Nanobody variants against Rap guanine nucleotide exchange factor 6

This site on Rap guanine nucleotide exchange factor 6, from Protostomia, posed a problem of mixed chemistry. Its strands and loops placed hydrophobic side chains among serines, charged residues and backbone groups, so a binder had to cover greasy surface without leaving polar atoms buried and unpaired. All structures and binding effects described here were computed, not measured.

Target sequence: MARASERHFLHCLKKHIPQRTADDLDIIYAYLRGLEALSSLREPALRAICKNVRYEFHDANDILYCRGEISSCWYILLTGSVFIDGSMFLPRSSFGKRTAGCARRPNECLILEPSEMIVVSL

Starting nanobody sequence: DVQLVESGGGLVQPGGSLRLSCAASGRISSIFLMGWFRQAPGKEREFIGAILWDNNKPYYALSEYGRFTISRDNSKNTLYLQMNSLRPEDTAVYYCAAAEKPVAVDDGNFDYWGQGTLVTVSS

Structure prediction before any mutation:
Amino acid sequence: MARASERHFLHCLKKHIPQRTADDLDIIYAYLRGLEALSSLREPALRAICKNVRYEFHDANDILYCRGEISSCWYILLTGSVFIDGSMFLPRSSFGKRTAGCARRPNECLILEPSEMIVVSL
Amino acid sequence: DVQLVESGGGLVQPGGSLRLSCAASGRISSIFLMGWFRQAPGKEREFIGAILWDNNKPYYALSEYGRFTISRDNSKNTLYLQMNSLRPEDTAVYYCAAAEKPVAVDDGNFDYWGQGTLVTVSS
Repeated sequence: MARASERHFLHCLKKHIPQRTADDLDIIYAYLRGLEALSSLREPALRAICKNVRYEFHDANDILYCRGEISSCWYILLTGSVFIDGSMFLPRSSFGKRTAGCARRPNECLILEPSEMIVVSL
Repeated sequence: DVQLVESGGGLVQPGGSLRLSCAASGRISSIFLMGWFRQAPGKEREFIGAILWDNNKPYYALSEYGRFTISRDNSKNTLYLQMNSLRPEDTAVYYCAAAEKPVAVDDGNFDYWGQGTLVTVSS
């Protein structure tokens, strides 16, 4: 059941954003509502996120972003692992959020193994 | 809520092997991640590796070079650390730790800790 629900979520998430239907957005919302990284958001904010949230896949040894890049999104890891400033991030953890007063990435993000992630635009 | 008890530490000669065990009890259904840390004398506690509890996928510190293996007995609530080709610099107190939340691997992010088991590698 959880695996089937996740497959439905990923199917909806991988659609081109303008092609998402109201049903697609409801499926995305239902999944995102259960994520710890998003648990503090009220329903209107979370539904707004669902409209533009993206999927990305990256191979081992990719640099997801470099130190000094403008930070335009943050991430929730679905599978794989990433390494940032001496810390390993595992599935369901989040990373890449802006800190107060800093619009640029303070550290690079290294993809350690083939990884799937949810991308949340600022 | 979750109690962790390590065992299997002791004195071993260089080149030897040891298997550490960590028995979990209590609200084990709430565990997301379980892993091993160690603290050598005069050093900060360092991450060794962890396993995702729902799919048993292991993750290892980048500094690990294949001498250590983390595993779980699916029929028991026990995490293992198999240590091979032990060296004097592996002398440390080894800790089992568990986290309920999906977090970066950092000792400050783990909710439950065992008391530790001493491993001494010496001739």

Residues are numbered sequentially along each chain shown, not by an antibody scheme. Each step made one change to the current lead, the best design up to that point.

1. F32Y added a hydroxyl to a CDR1 phenylalanine that lay against the target's R92. Incorporating it was predicted to boost affinity greatly, and the variant became the current lead. The tyrosine kept the R92 contact and formed a hydrogen bond to the target backbone at P91. The ring was probably already well placed, so the hydroxyl could reach a polar partner without giving up any packing.

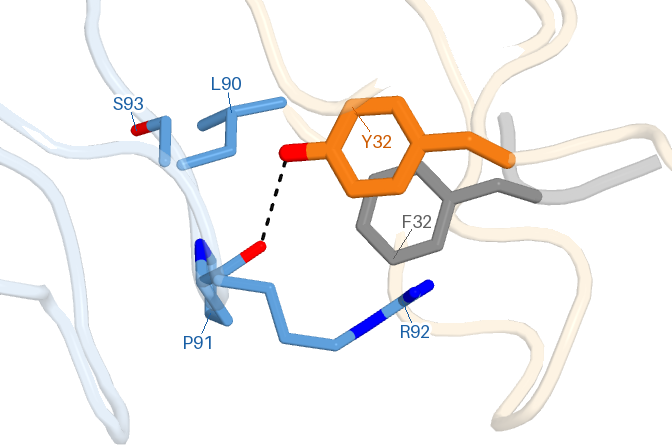
F32Y beside target L90, P91, R92 and S93, with the old side chain gray, the new one orange and target residues blue. These views use one predicted model apiece and draw its polar contacts as dashes; the text follows the consensus of the predictions, so the two can differ.

2. A99M lengthened a CDR3 residue that had no stable contact with the target. With this change on the binder, predicted binding went up, and M99 was carried forward alongside Y32. The methionine made no lasting target contact either, but the binder's Y32 gained a hydrogen bond to the backbone of target L90, while its K101 lost a salt bridge to target E36. The benefit was presumably indirect, perhaps from the larger side chain adjusting how the binding loops sat.

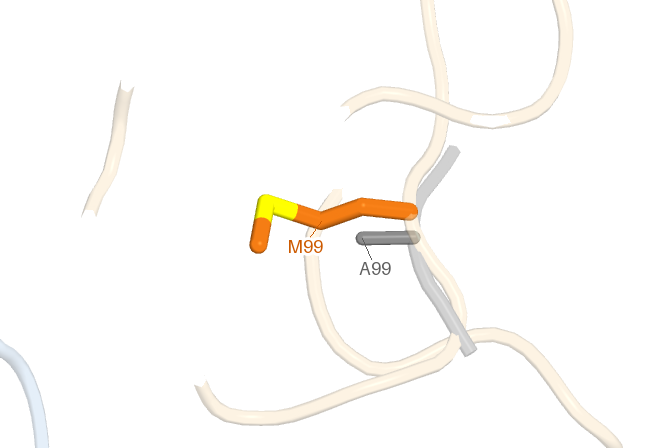
A99M, with no target residue near enough to be drawn.

3. V105Y replaced a CDR3 valine that rested on target M88 and L90 and shared a main-chain hydrogen bond with M88. Computed affinity following the change turned out far lower, so valine stayed. The tyrosine preserved those interactions, and the binder's framework residue L62 even gained contact with M88, so the contacts did not explain the loss. Possibly the large ring fitted only with strain in a space suited to valine.

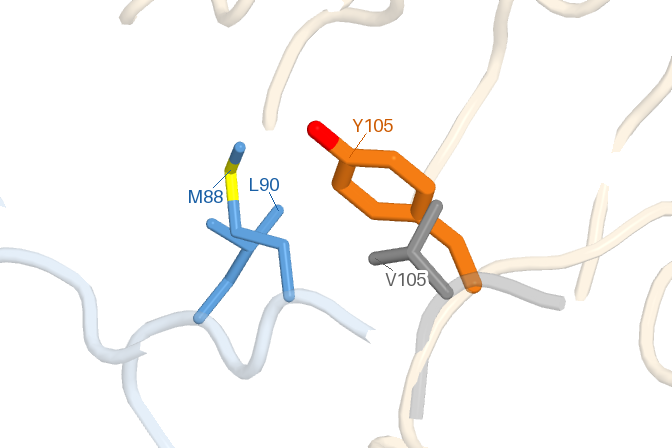
V105Y with target M88 and L90.

4. A104V enlarged a CDR3 alanine that touched target F89. Incorporating it was predicted to leave affinity about the same, and the current lead kept alanine. Valine still met F89, while the binder's P102 lost a contact with target S93. A methyl group appeared to be enough against this aromatic side chain.

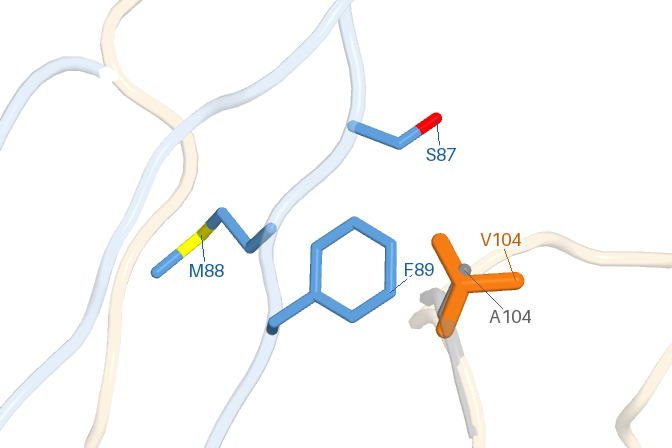
A104V with target S87, M88 and F89.

5. D106T removed the charge from a CDR3 residue that only grazed target S87. With threonine on the binder, modelled binding was essentially flat, and the change was not kept. The new side chain was just as loosely associated with S87, suggesting a peripheral position where the negative charge mattered little.

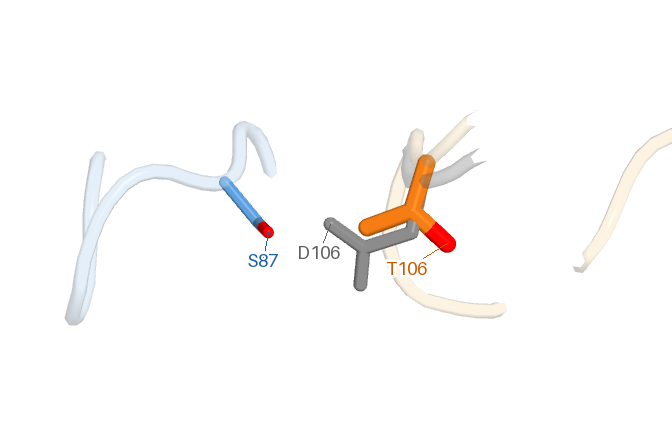
D106T with target S87.

6. Y32L put leucine in place of the tyrosine that leaned on target R92 and hydrogen-bonded to the backbone of L90 and P91. Predicted affinity came out far lower, and tyrosine remained. Leucine held no persistent target contact, and the binder's Y59 also lost touch with target M88. Hydrophobicity alone apparently could not replace a flat ring tipped with a hydroxyl.

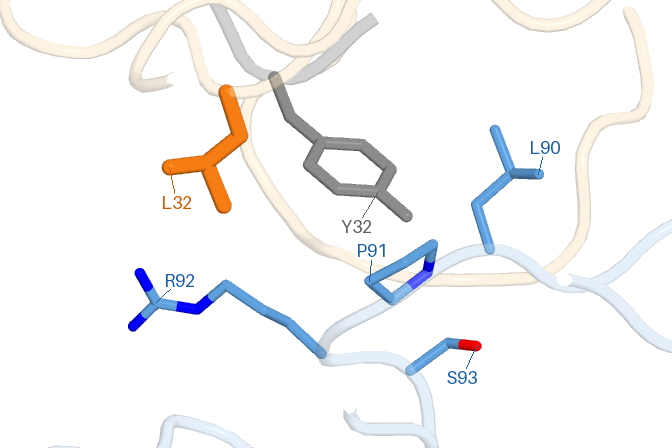
Y32L with target L90, P91, R92 and S93.

7. Y32N exchanged the same tyrosine, with its backbone hydrogen bonds and packing against target R92, for a small amide. Incorporating asparagine was predicted to reduce affinity sharply, so the current lead stood. It formed a hydrogen bond to R92 but reproduced neither the packing nor the bonds to L90 and P91. Taken with phenylalanine and leucine, this suggested that the position needed both an aromatic ring and a polar group held far enough out to reach that backbone.

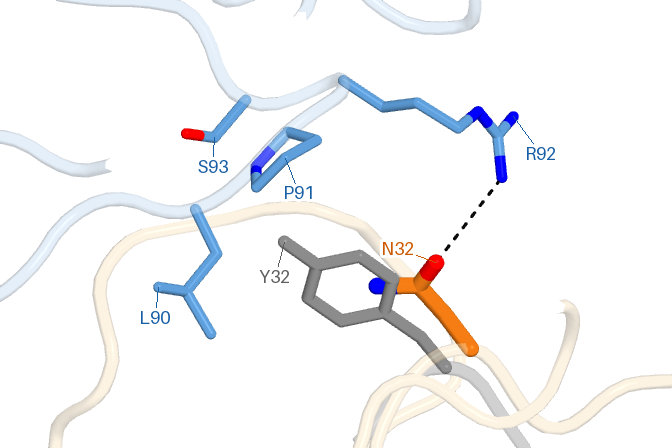
Y32N with target L90, P91, R92 and S93.

8. Y59N shortened a CDR2 tyrosine that spanned target S81, M88 and L90. With this change, computed binding went down against the current lead, and it was set aside. Asparagine had no stable target contact, and the interface rearranged. The binder's F47 met target M88 and its Y60 met L90 and P91, while its K57 lost a salt bridge to target E113 and its L62 left target L112. The ring probably both covered hydrophobic surface and helped set the nanobody's orientation.

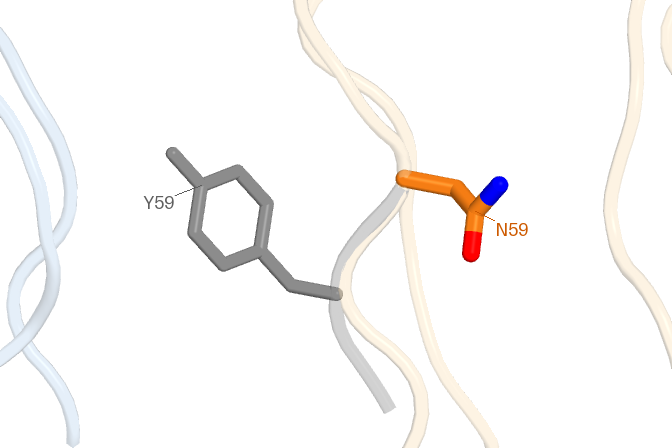
Y59N, with the old binder laid onto the new pose and no target residue near enough to be drawn.

9. V103G removed a CDR3 side chain that only brushed target S93. Modelled affinity afterwards turned out about the same, and valine was retained. Glycine made glancing contact with target M88, F89 and S93, and the binder's K101 recovered its salt bridge to target E36. The valine side chain seemed to contribute little, although small gains and losses could have cancelled.

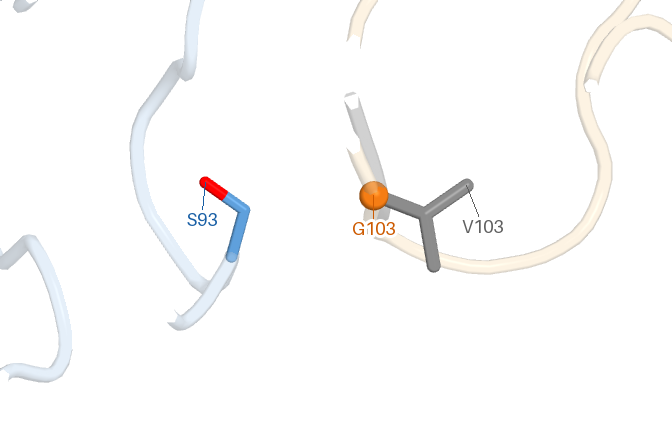
V103G with target S93.

10. L33F introduced a ring where a CDR1 leucine sat against target L90. Incorporating it was predicted to reduce affinity, so leucine stayed. Phenylalanine still touched L90, and the contacts alone gave no reason for the decline. A broader, rigid side chain may have matched that aliphatic surface less comfortably.

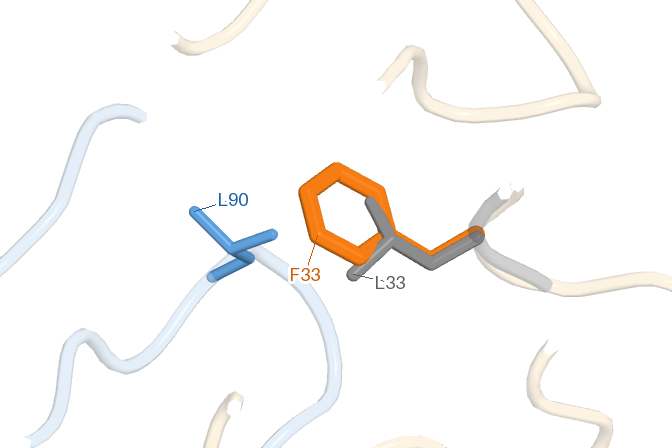
L33F with target L90.

11. L33I swapped the same leucine, next to target L90, for its isomer. With isoleucine on the binder, predicted binding was roughly level, and the current lead was unchanged. The L90 contact persisted. Set beside the phenylalanine result, this implied that moderate size and aliphatic character mattered more than where the chain branched.

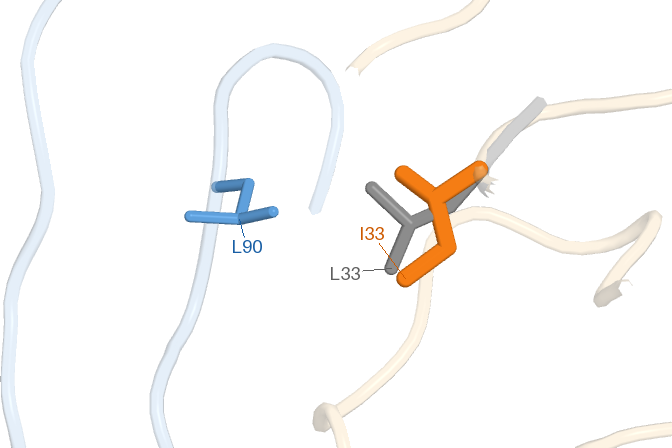
L33I with target L90.

12. V103I added a carbon to the CDR3 valine that skimmed target S93. Computed affinity following the change was practically unaltered, and it was not adopted. Isoleucine likewise made only marginal contact with S93. Since glycine had also been tolerated, this side chain probably bore little of the interface.

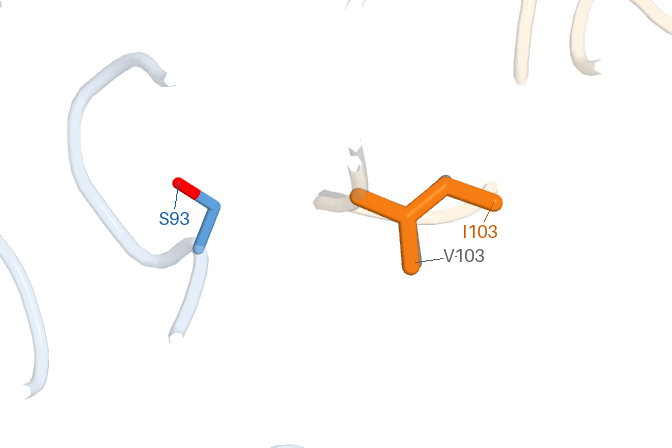
V103I with target S93.

13. K57R altered the CDR2 lysine that formed a salt bridge with target E113. Incorporating arginine was not predicted to shift affinity appreciably, so lysine remained. Arginine made the same bridge, and either cation seemed adequate. Because both were positive, the comparison did not show what the charge itself was worth.

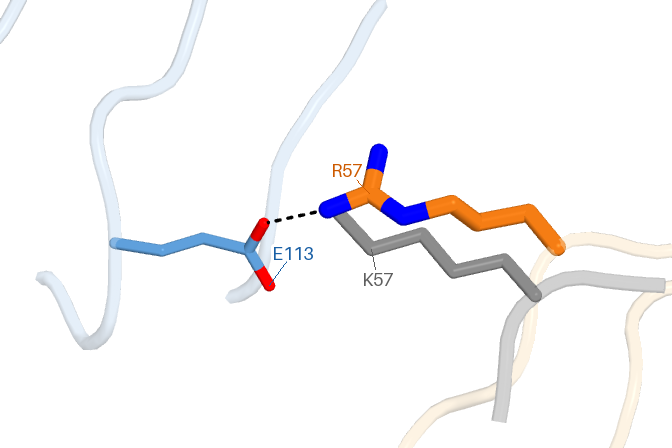
K57R with target E113.

14. D106E extended the CDR3 aspartate at the fringe of target S87 by a methylene. With glutamate on the binder, modelled binding stayed about flat, and aspartate was kept. The longer side chain did settle against S87 and hydrogen-bond to it. The costs of shedding water and ordering a flexible chain may have offset that gain, leaving the position as indifferent to glutamate as to threonine.

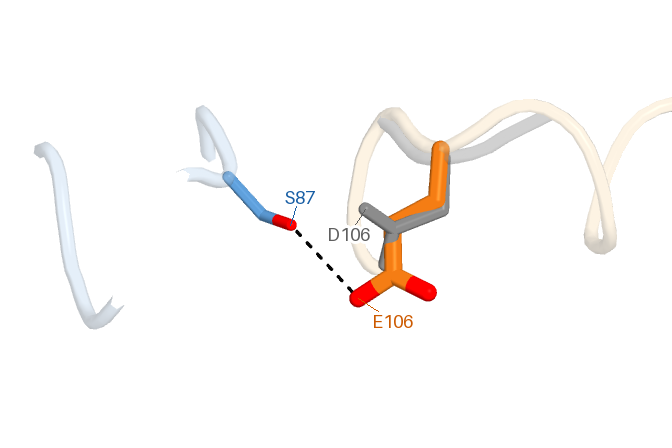
D106E with target S87.

15. K101R replaced a CDR3 lysine that, in the current lead, scarcely reached target E36. Predicted affinity turned out much the same, and the change was not taken up. Arginine formed a salt bridge with E36. That pairing was probably worth little, perhaps because water competed for it: the lysine's bridge had disappeared during the improvement in step 2 and returned without net benefit in step 9.

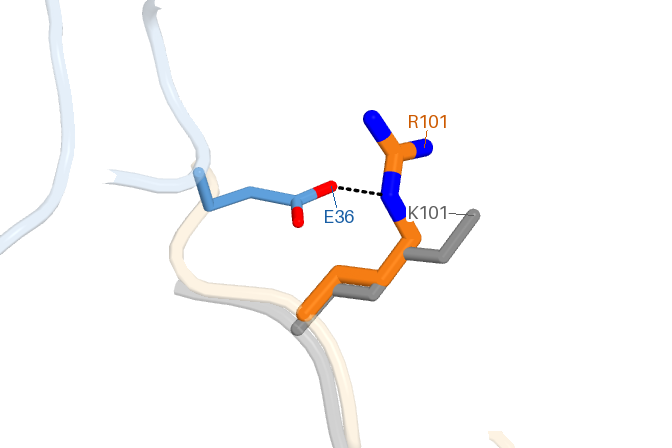
K101R with target E36.

The best design overall was the one from step 2, carrying F32Y and A99M. It was predicted to bind far better than the starting nanobody, and its interface was modelled with confidence.

Final sequence: DVQLVESGGGLVQPGGSLRLSCAASGRISSIYLMGWFRQAPGKEREFIGAILWDNNKPYYALSEYGRFTISRDNSKNTLYLQMNSLRPEDTAVYYCAAMEKPVAVDDGNFDYWGQGTLVTVSS

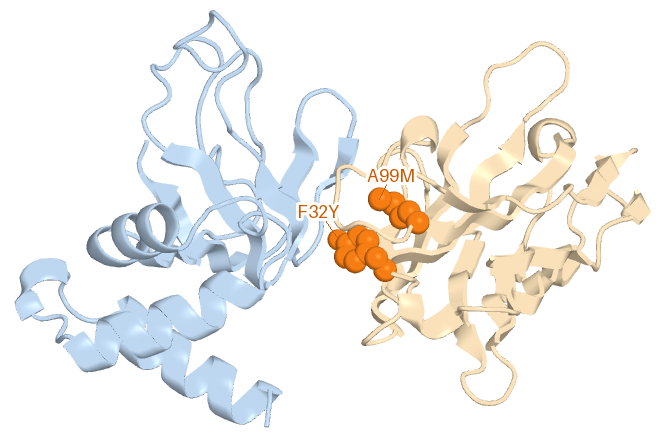
The whole final complex, with the target pale blue, the binder pale orange and the side chains that differ from the start as orange spheres.

The predictions favored a binder fitted closely to the target's M88 to R92 stretch, engaging its backbone as well as its side chains. On the nanobody, that meant tyrosine at 32 to lie against R92 and bond to the L90 and P91 backbone, and tyrosine at 59 to cover S81, M88 and L90. It also meant a compact valine at binder position 105, where the main chains paired, and leucine or isoleucine at 33. Methionine was preferred to alanine at 99, apparently as indirect support. The binder's L52, L62 and P102 completed the packing but were never varied.

There was more freedom elsewhere on the binder: alanine or valine served at 104, lysine or arginine at 57 and 101, and every residue tried at 103 and 106. Added polar contacts to target S87 or E36 brought no clear predicted gain. What the predictions disfavored was replacing either key tyrosine with a smaller side chain, or putting an aromatic ring at 33 or 105.